# Reading a nanobody interface on a lipocalin-like protein

The starting design is a 113-residue nanobody that sits against the strands and neighbouring loops of a lipocalin-like domain-containing protein from Flavobacterium. All structures and binding outcomes here are computed rather than measured, and may be mistaken.

Target sequence: MKKVLGLSLALAFFASCSDDDGPVDMGKLTRKWYQVSTEANGETEPYDENEVCGKDYIEFISGGTFKSVDVYDCDGTMPLMDTSTDTYTTSGHTITVGSGSNTGSVTVEKLNSNELKISYQDDWDGDGDEEKVIETYTSTP

Starting nanobody: EVQLVESGGGVVQPGGSLRLSCVASRIPVSLRNMAWYRQTPGNQRDWLATISLFGARGYADSVKGRFTVSRDNAKNTVYLQMNSLRPEDTALYYCRDTVSDYWGQGTLVTVSS

The two are predicted to dock like this:
């Protein structure tokens, strides 16, 4: 019997209730991302390297172009920028930047229209043991 | 075969500043996590700062607010700007590609009055 059709909508509503708990929607990757923080060794450091005239960001562009913008100084209110580009690809939740034998990769931990978290293993405390480093980005300037 | 060449070390008075450079070959610094370490005789290398593939920066507590890591991708170079130097900053300074095991040769910084 199909008398539970109203409960069928509840199932759809039930699926939408967990939007913020970490699904990775790789379709949201193609936008500008502004650095928020880095977490390693149980410590989180806010990103504080921005100039007053503009913010550093990265951008993933449809078609496979990765762009990185470093605002390194201000000429009055005009940002002076160092911009670099490379290619990127994705496979599952891995982003790979570069081509041929010169590539770098990160794992996507969270991705929605507002937030990108990526991770990699590194030895940020120099003790010879690698630890997980998490970088958090926002799509909001 | 990656090579990392540090330079810019020297003798400076307490409170002074130095900028160290690390020129990389065979790897683009823009595609790596790049880090600075220092070492005093008889001790392990201490991590100081990292600049990540995507430009995030991390610092050891002992140098926060005094040292800044940066890079110039066009010159394939990573920098360590060291301000407010103290005698305890005297060490051999190394840069490293933290994704692989490549180390530079080191550049000596001496802070003495």
């Amino acid at each position: 019997m199909k008398k539970v059709l109203g409960l069928s909508l509840a199932l759809a509503f039930f699926a939408s209730c967990s939007d913020d708990d970490g699904p990775v929607d790789m379709g949201k990757l193609t936008r500008k991302w502004y650095q928020v923080s880095t977490e390693a060794n149980g410590e989180t450091e806010p990103y504080d390297e921005n100039e007053v005239c503009g913010k550093d960001y990265i951008e993933f562009i449809s078609g496979g172009t990765f762009k990185s913008v470093d605002v390194y100084d201000c000429d009055g209110t005009m940002p002076l920028m160092d911009t670099s580009t490379d290619t990127y690809t994705t496979s599952g939740h891995t982003i790979t930047v570069g081509s041929g034998s010169n590539t770098g990769s990160v794992t996507v931990e969270k991705l929605n229209s507002n937030e990108l978290k990526i991770s990699y293993q590194d030895d940020w405390d120099g003790d010879g043991d690698e630890e997980k480093v998490i970088e958090t980005y926002t799509s909001t300037p | 075969e990656v090579q990392l060449v540090e330079s810019g070390g020297g003798v400076v008075q307490p409170g002074g500043s130095l900028r160290l450079s690390c020129v990389a070959s065979r790897i683009p610094v823009s595609l790596r996590n790049m880090a600075w370490y220092r070492q005093t005789p008889g001790n392990q290398r201490d991590w100081l700062a990292t600049i990540s593939l995507f430009g995030a920066r991390g610092y050891a507590d002992s140098v926060k607010g005094r040292f800044t890591v940066s890079r110039d991708n066009a010159k394939n170079t990573v920098y360590l700007q060291m301000n407010s130097l103290r005698p305890e900053d005297t060490a051999l300074y190394y840069c490293r590609d933290t994704v692989s095991d490549y180390w530079g040769q080191g550049t000596l910084v001496t802070v003495s009055s």

Numbering is sequential along each chain and follows no antibody scheme. The binder's CDR2 loop sets Phe54 among hydrophobic side chains on the target's strands, while CDR1 lies near target Asn102 and Tyr120. Framework and CDR residues together meet the target loop around Trp124.

Each round makes one or two swaps in the incumbent, the best binder so far.

## CDR2 and the region around target Trp124

Q: Round 1 puts histidine in place of Gly58, a CDR2 residue grazing target Trp124, and threonine in place of Val99, a CDR3 residue with no lasting contact. Would this variant be predicted to bind more weakly than the start, or more strongly?

A: More strongly, most likely, and both swaps carry forward. His58 rests against target Trp124 and hydrogen-bonds to target Glu45. Binder Arg57 trades its salt bridge with target Glu49 for a hydrogen bond to target Tyr47. Histidine plausibly fills space that glycine leaves empty, though neither swap is tested alone.

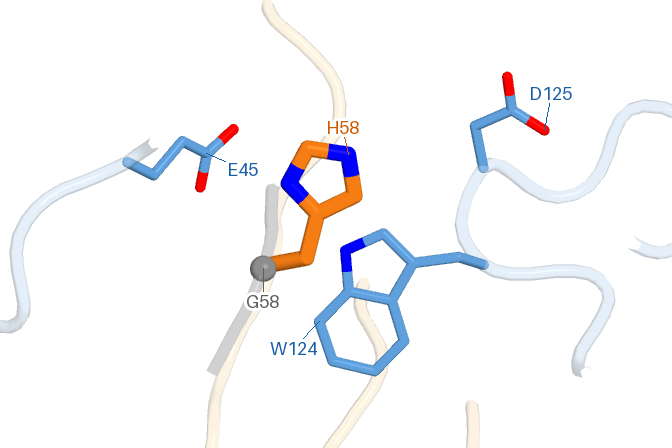
Histidine in place of Gly58, with the old residue gray, the new side chain orange, and target Glu45, Trp124 and Asp125 blue. In every panel, a dashed line is a polar contact in that particular model; only those that persist from model to model count as bonds in the text.

Q: Round 2 puts histidine in place of Leu53, which lies against target Gly104. Does predicted binding drop?

A: Yes, it drops sharply, and the incumbent stays. His53 still meets Gly104, but binder Arg32 loses its hydrogen bond to the backbone of target Thr103. A rigid, polar ring may suit this strand surface less well than a flexible, nonpolar chain.

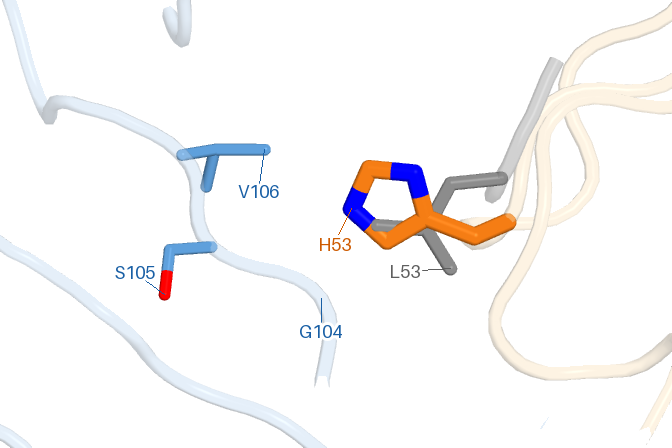
Histidine in place of Leu53, beside target Gly104, Ser105 and Val106.

Q: Round 3 puts serine in place of Asn33, a CDR1 residue that touches and hydrogen-bonds to target Asp122. Is modelled binding better or worse?

A: Neither; it looks about equal, so the swap is not kept. Ser33 preserves the hydrogen bond with less packing, and binder Arg57 switches back from target Tyr47 to Glu49. The two small polar side chains seem to do much the same job.

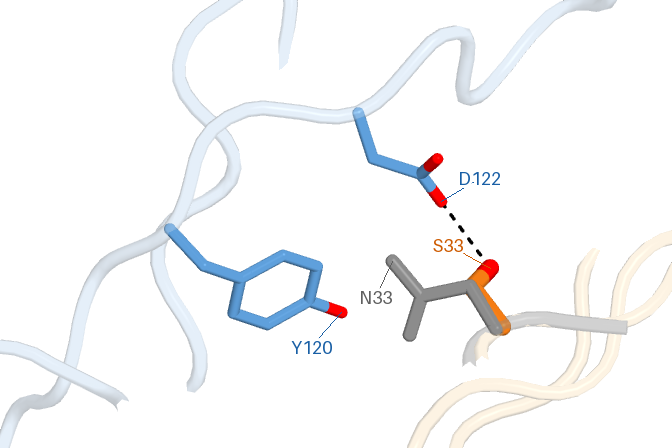
Serine in place of Asn33, beside target Tyr120 and Asp122.

## CDR2 on the target's strands

Q: Round 4 puts leucine in place of Phe54, which nestles among target Ile58, Phe60, Phe66, Val106, Ile118 and Tyr137 and hydrogen-bonds through its backbone to target Gln35. How would you characterise the impact on the bound state?

A: It is predicted to be essentially unaltered, and Phe54 stays. Leu54 keeps only target Ile58, Phe66 and Ile118, but binder Lys64 gains a salt bridge to target Asp48, and binder Arg96 bonds to the backbone of target Asp123. Leucine is still hydrophobic, and the gains elsewhere may offset its smaller size.

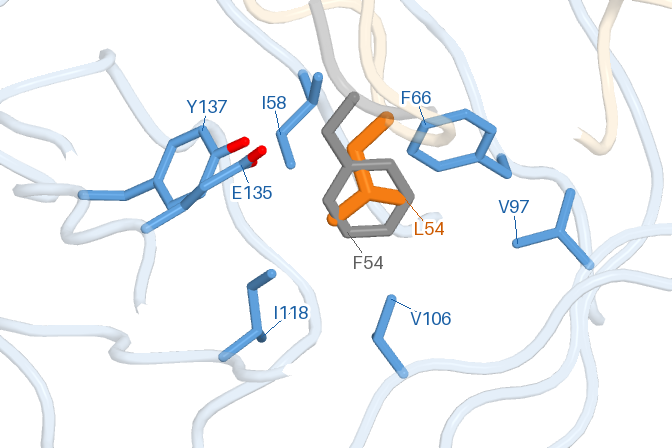
Leucine in place of Phe54, with target Ile58, Phe66, Val106, Ile118 and Tyr137.

Q: Round 5 puts valine in place of Ala56, which touches target Glu135, and isoleucine in place of Arg57, which bonds to target Tyr47 and leans on Glu49. Is the association expected to become less stable?

A: Yes, it becomes less stable, and neither swap is kept. Val56 adds contacts with target Gln35 and Tyr47, while Ile57 only brushes target Tyr47 and Glu49. Losing a long, positive side chain beside an acidic loop residue is a plausible cause, but valine could share the blame.

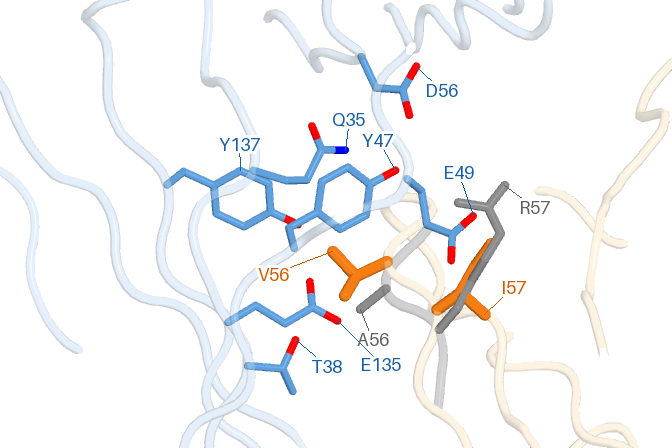
Valine in place of Ala56 and isoleucine in place of Arg57, with target Gln35, Tyr47, Glu49 and Glu135.

## CDR3 and CDR1 near target Asp122 and Asn102

Q: Round 6 puts valine in place of Thr98, a CDR3 residue hydrogen-bonded to target Asp122. Would predicted binding be weaker than the incumbent's, or stronger?

A: Weaker, most likely, so Thr98 stays. Val98 touches Asp122 but cannot bond to it through its side chain. Valine is nearly threonine's shape, which suggests that the hydroxyl is what counts beside this carboxylate.

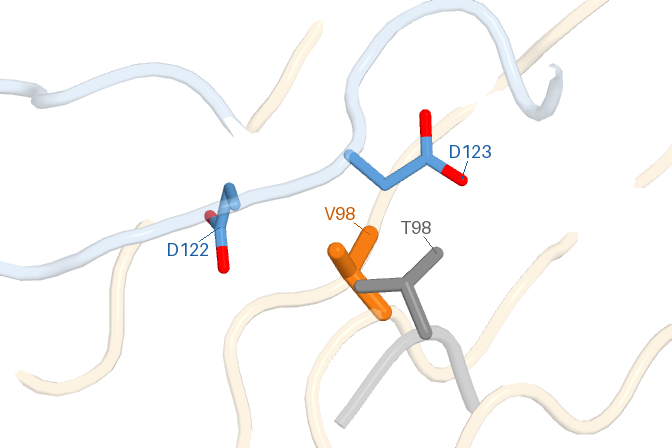
Valine in place of Thr98, beside target Asp122 and Asp123.

Q: Round 7 puts serine in place of Arg32, which bonds to the backbone of target Thr103, and leucine in place of Phe54, which sits in the target's hydrophobic cluster. Does computed binding drop?

A: Yes, it drops, and both swaps are discarded. Ser32 finds no steady partner, Leu54 holds only target Phe66 and Ile118, and binder Ser52 and Ala56 lose target Glu135. Since leucine alone is tolerated in round 4, the cost probably comes from losing arginine or from the combination.

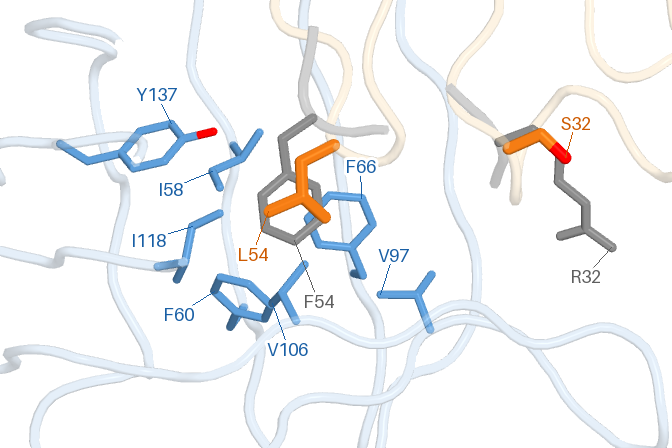
Leucine in place of Phe54 and serine in place of Arg32, with target Ile58, Phe66, Val97 and Ile118.

Q: Round 8 puts lysine in place of Arg26 and leucine in place of Ile27, both CDR1 residues that just skim target Asn102. Is expected binding better or worse?

A: Neither; it looks about equal, and the incumbent stands. Neither new side chain holds a lasting contact. These conservative swaps at the rim probably have little to disturb.

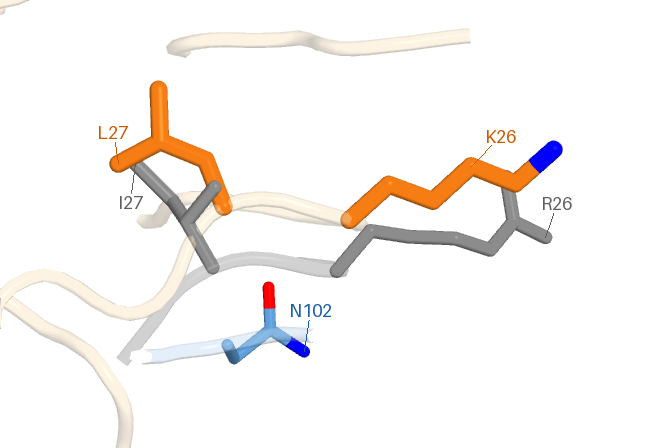
Lysine in place of Arg26 and leucine in place of Ile27, near target Asn102.

Q: Round 9 puts isoleucine in place of Pro28, which rests on target Asn102, and leucine in place of Asn33, which hydrogen-bonds to target Asp122. What happens to the bound state?

A: It is predicted to be stabilised, and both swaps join the incumbent. Ile28 still rests on Asn102. Leu33 gives up the hydrogen bond but fits against target Tyr120, Asp122 and Trp124, while binder Tyr37 gains a bond to the backbone of target Gly126. Nonpolar contact with aromatic rings may outweigh the lost bond, though this round cannot separate the swaps.

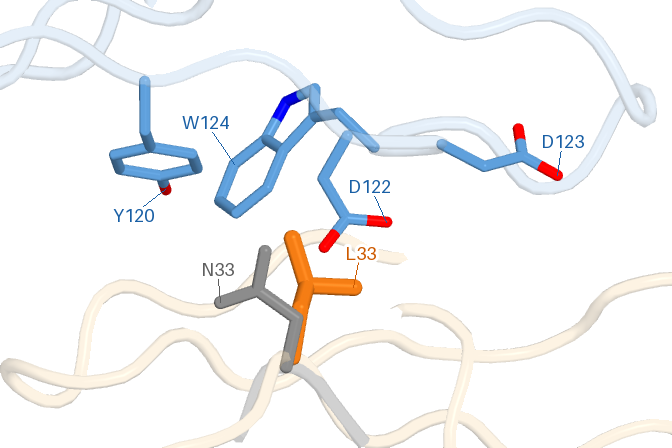
Leucine in place of Asn33, with target Tyr120, Asp122 and Trp124.

Q: Round 10 puts serine in place of Arg32, which in this incumbent only grazes target Ser101 and Asn102. Does the modelled association become less stable?

A: Yes, it does, so Arg32 stays. Ser32 makes no steady contact. This isolates a preference for arginine over serine, although the faint contacts lost do not explain it.

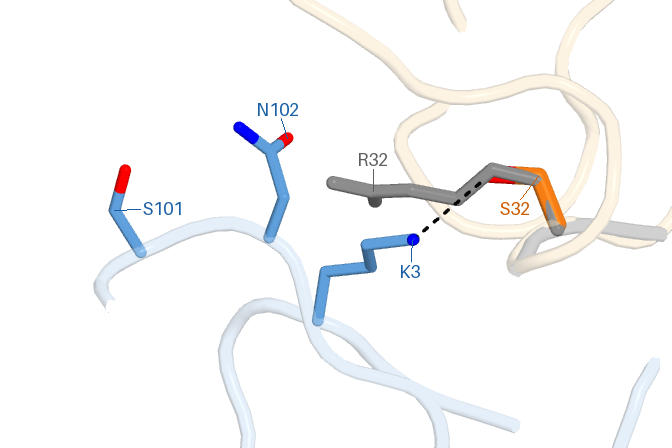
Serine in place of Arg32, with target Ser101 and Asn102.

Q: Round 11 puts asparagine in place of Leu33, which touches target Tyr120, Asp122 and Trp124. Would predicted binding be weaker or stronger?

A: Weaker, most likely, and Leu33 stays. Asn33 keeps only Tyr120, and binder Tyr37 and Thr50 lose their bonds to the backbone of the target's Trp124 loop. With Ile28 unchanged, this isolates a benefit from leucine, which perhaps helps seat that loop.

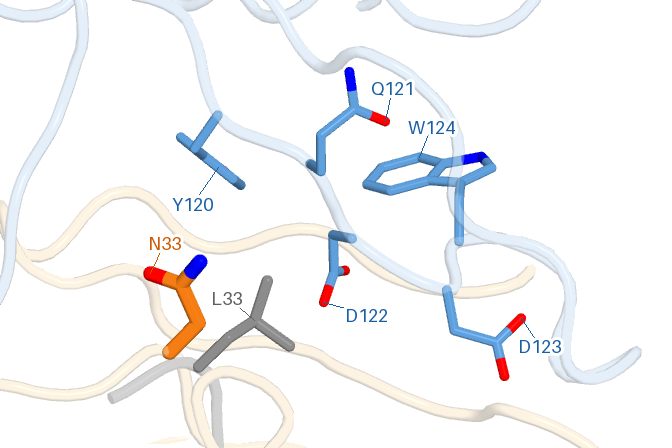
Asparagine in place of Leu33, with target Tyr120, Asp122 and Trp124.

## CDR2 and CDR1 across the strands

Q: Round 12 puts threonine in place of Gly55, which brushes target Gln35 and Tyr47, and tryptophan in place of His58, which bonds to target Glu45 and touches Trp124 and Asp125. Does predicted binding drop?

A: Yes, it drops steeply, and neither swap is kept. No reliable bound arrangement emerges, so new contacts cannot be read. Added bulk may crowd either site, or CDR2 may need glycine's backbone freedom.

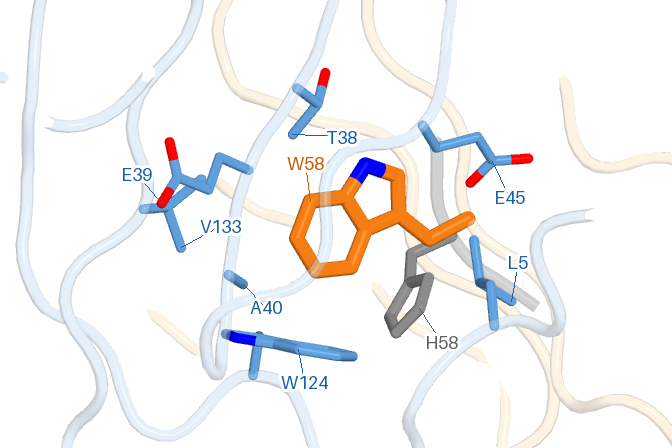
Tryptophan in place of His58, with target Thr38, Glu45 and Trp124.

Q: Round 13 puts methionine in place of Leu53, which lies against target Gly104. Is computed binding better or worse?

A: Better, and the swap carries forward. Met53 keeps Gly104 and also reaches target Val97. A longer, flexible, nonpolar chain seems to follow this surface in a way that histidine's ring does not.

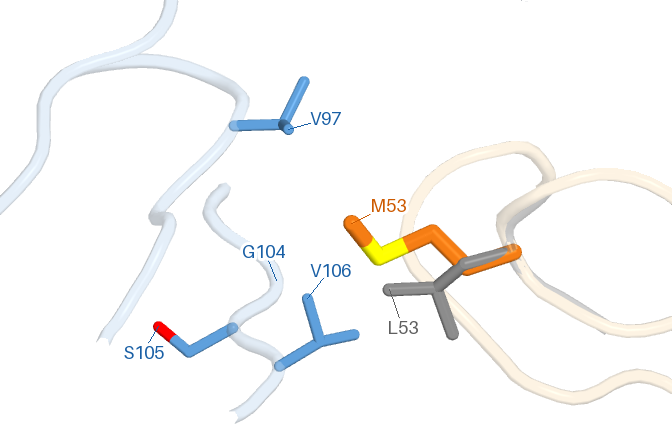
Methionine in place of Leu53, with target Val97, Gly104 and Val106.

Q: Round 14 puts aspartate in place of Leu31, a CDR1 residue touching target Val97, Asn102 and Thr103. How would you describe the effect on the bound state?

A: It is predicted to be destabilised, so Leu31 stays. Asp31 loses that packing and sits near target Asp86, while binder Arg32 loses its bond to target Thr103. Repulsion between like charges probably compounds the loss of hydrophobic contact.

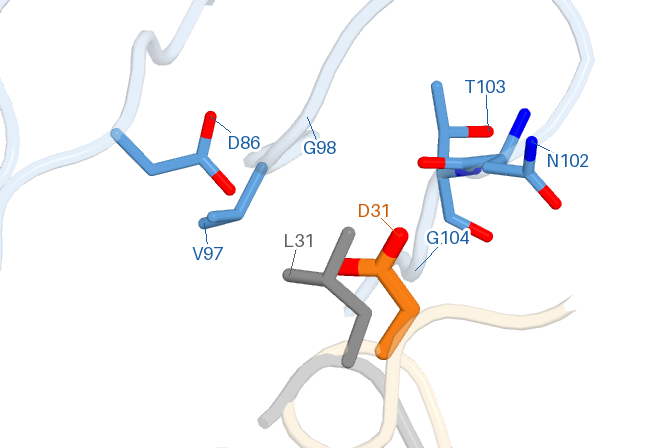
Aspartate in place of Leu31, with target Asp86, Val97, Asn102 and Thr103.

Q: Round 15 puts threonine in place of Phe54, which fills the target's hydrophobic cluster, and leucine in place of Tyr59, which skims target Glu49. Is the association expected to become less stable?

A: Yes, far less stable, and the incumbent stands. Thr54 hydrogen-bonds to target Glu135 and Tyr137 but loses the rest of the cluster, and Leu59 has no steady partner. The new bonds probably cannot repay the lost burial, though a cost from Leu59 cannot be excluded.

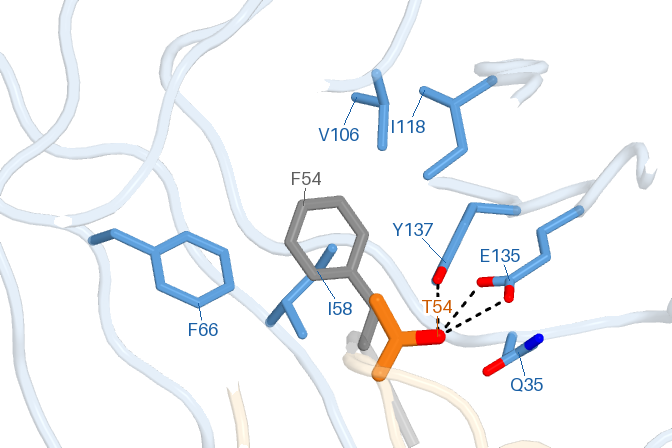
Threonine in place of Phe54, with target Ile58, Phe66, Ile118, Glu135 and Tyr137.

## The interface as a whole

The best design is the incumbent from round 13, predicted to bind far better than the start and with a confidently modelled interface. It carries Ile28, Leu33, Met53, His58 and Thr99.

Final nanobody: EVQLVESGGGVVQPGGSLRLSCVASRIIVSLRLMAWYRQTPGNQRDWLATISMFGARHYADSVKGRFTVSRDNAKNTVYLQMNSLRPEDTALYYCRDTTSDYWGQGTLVTVSS

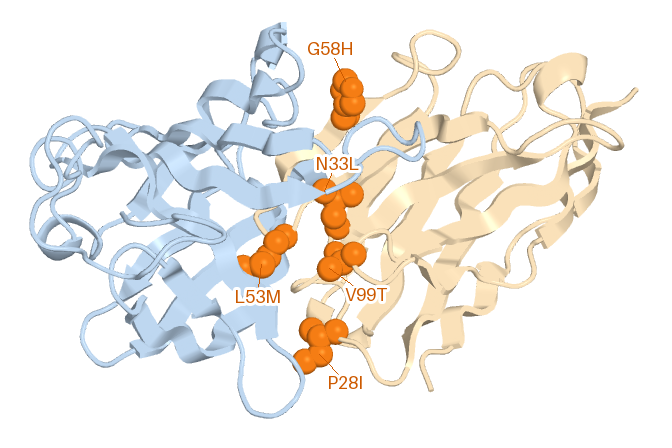
The whole final complex, with the target pale blue, the binder pale orange, and side chains that differ from the start as orange spheres.

The predictions favor a hydrophobic centre on the binder. Position 54 takes phenylalanine or leucine against the cluster around target Phe66 and Ile118. Met53 and Leu31 cover target Val97, and Leu33 lies against target Tyr120.

Around that centre, they favor hydrogen-bond donors and positive charges facing this acidic target. Binder Thr98 pairs with target Asp122, and binder Arg32 with the backbone of target Thr103. Binder Arg57 and His58 pair with target Glu49 and Glu45, although their support comes only from paired swaps. The separate value of binder Ile28 and Thr99 is also unsettled, even though Thr99 bonds to target Asp122 in the final model.

The predictions argue against a negative charge at binder position 31, serine at 32, a return to asparagine at 33, histidine at 53 and loss of the hydroxyl at 98. Paired swaps also suggest caution with a small polar residue at 54, branched nonpolar residues at 56 and 57, and extra bulk at 55 and 58.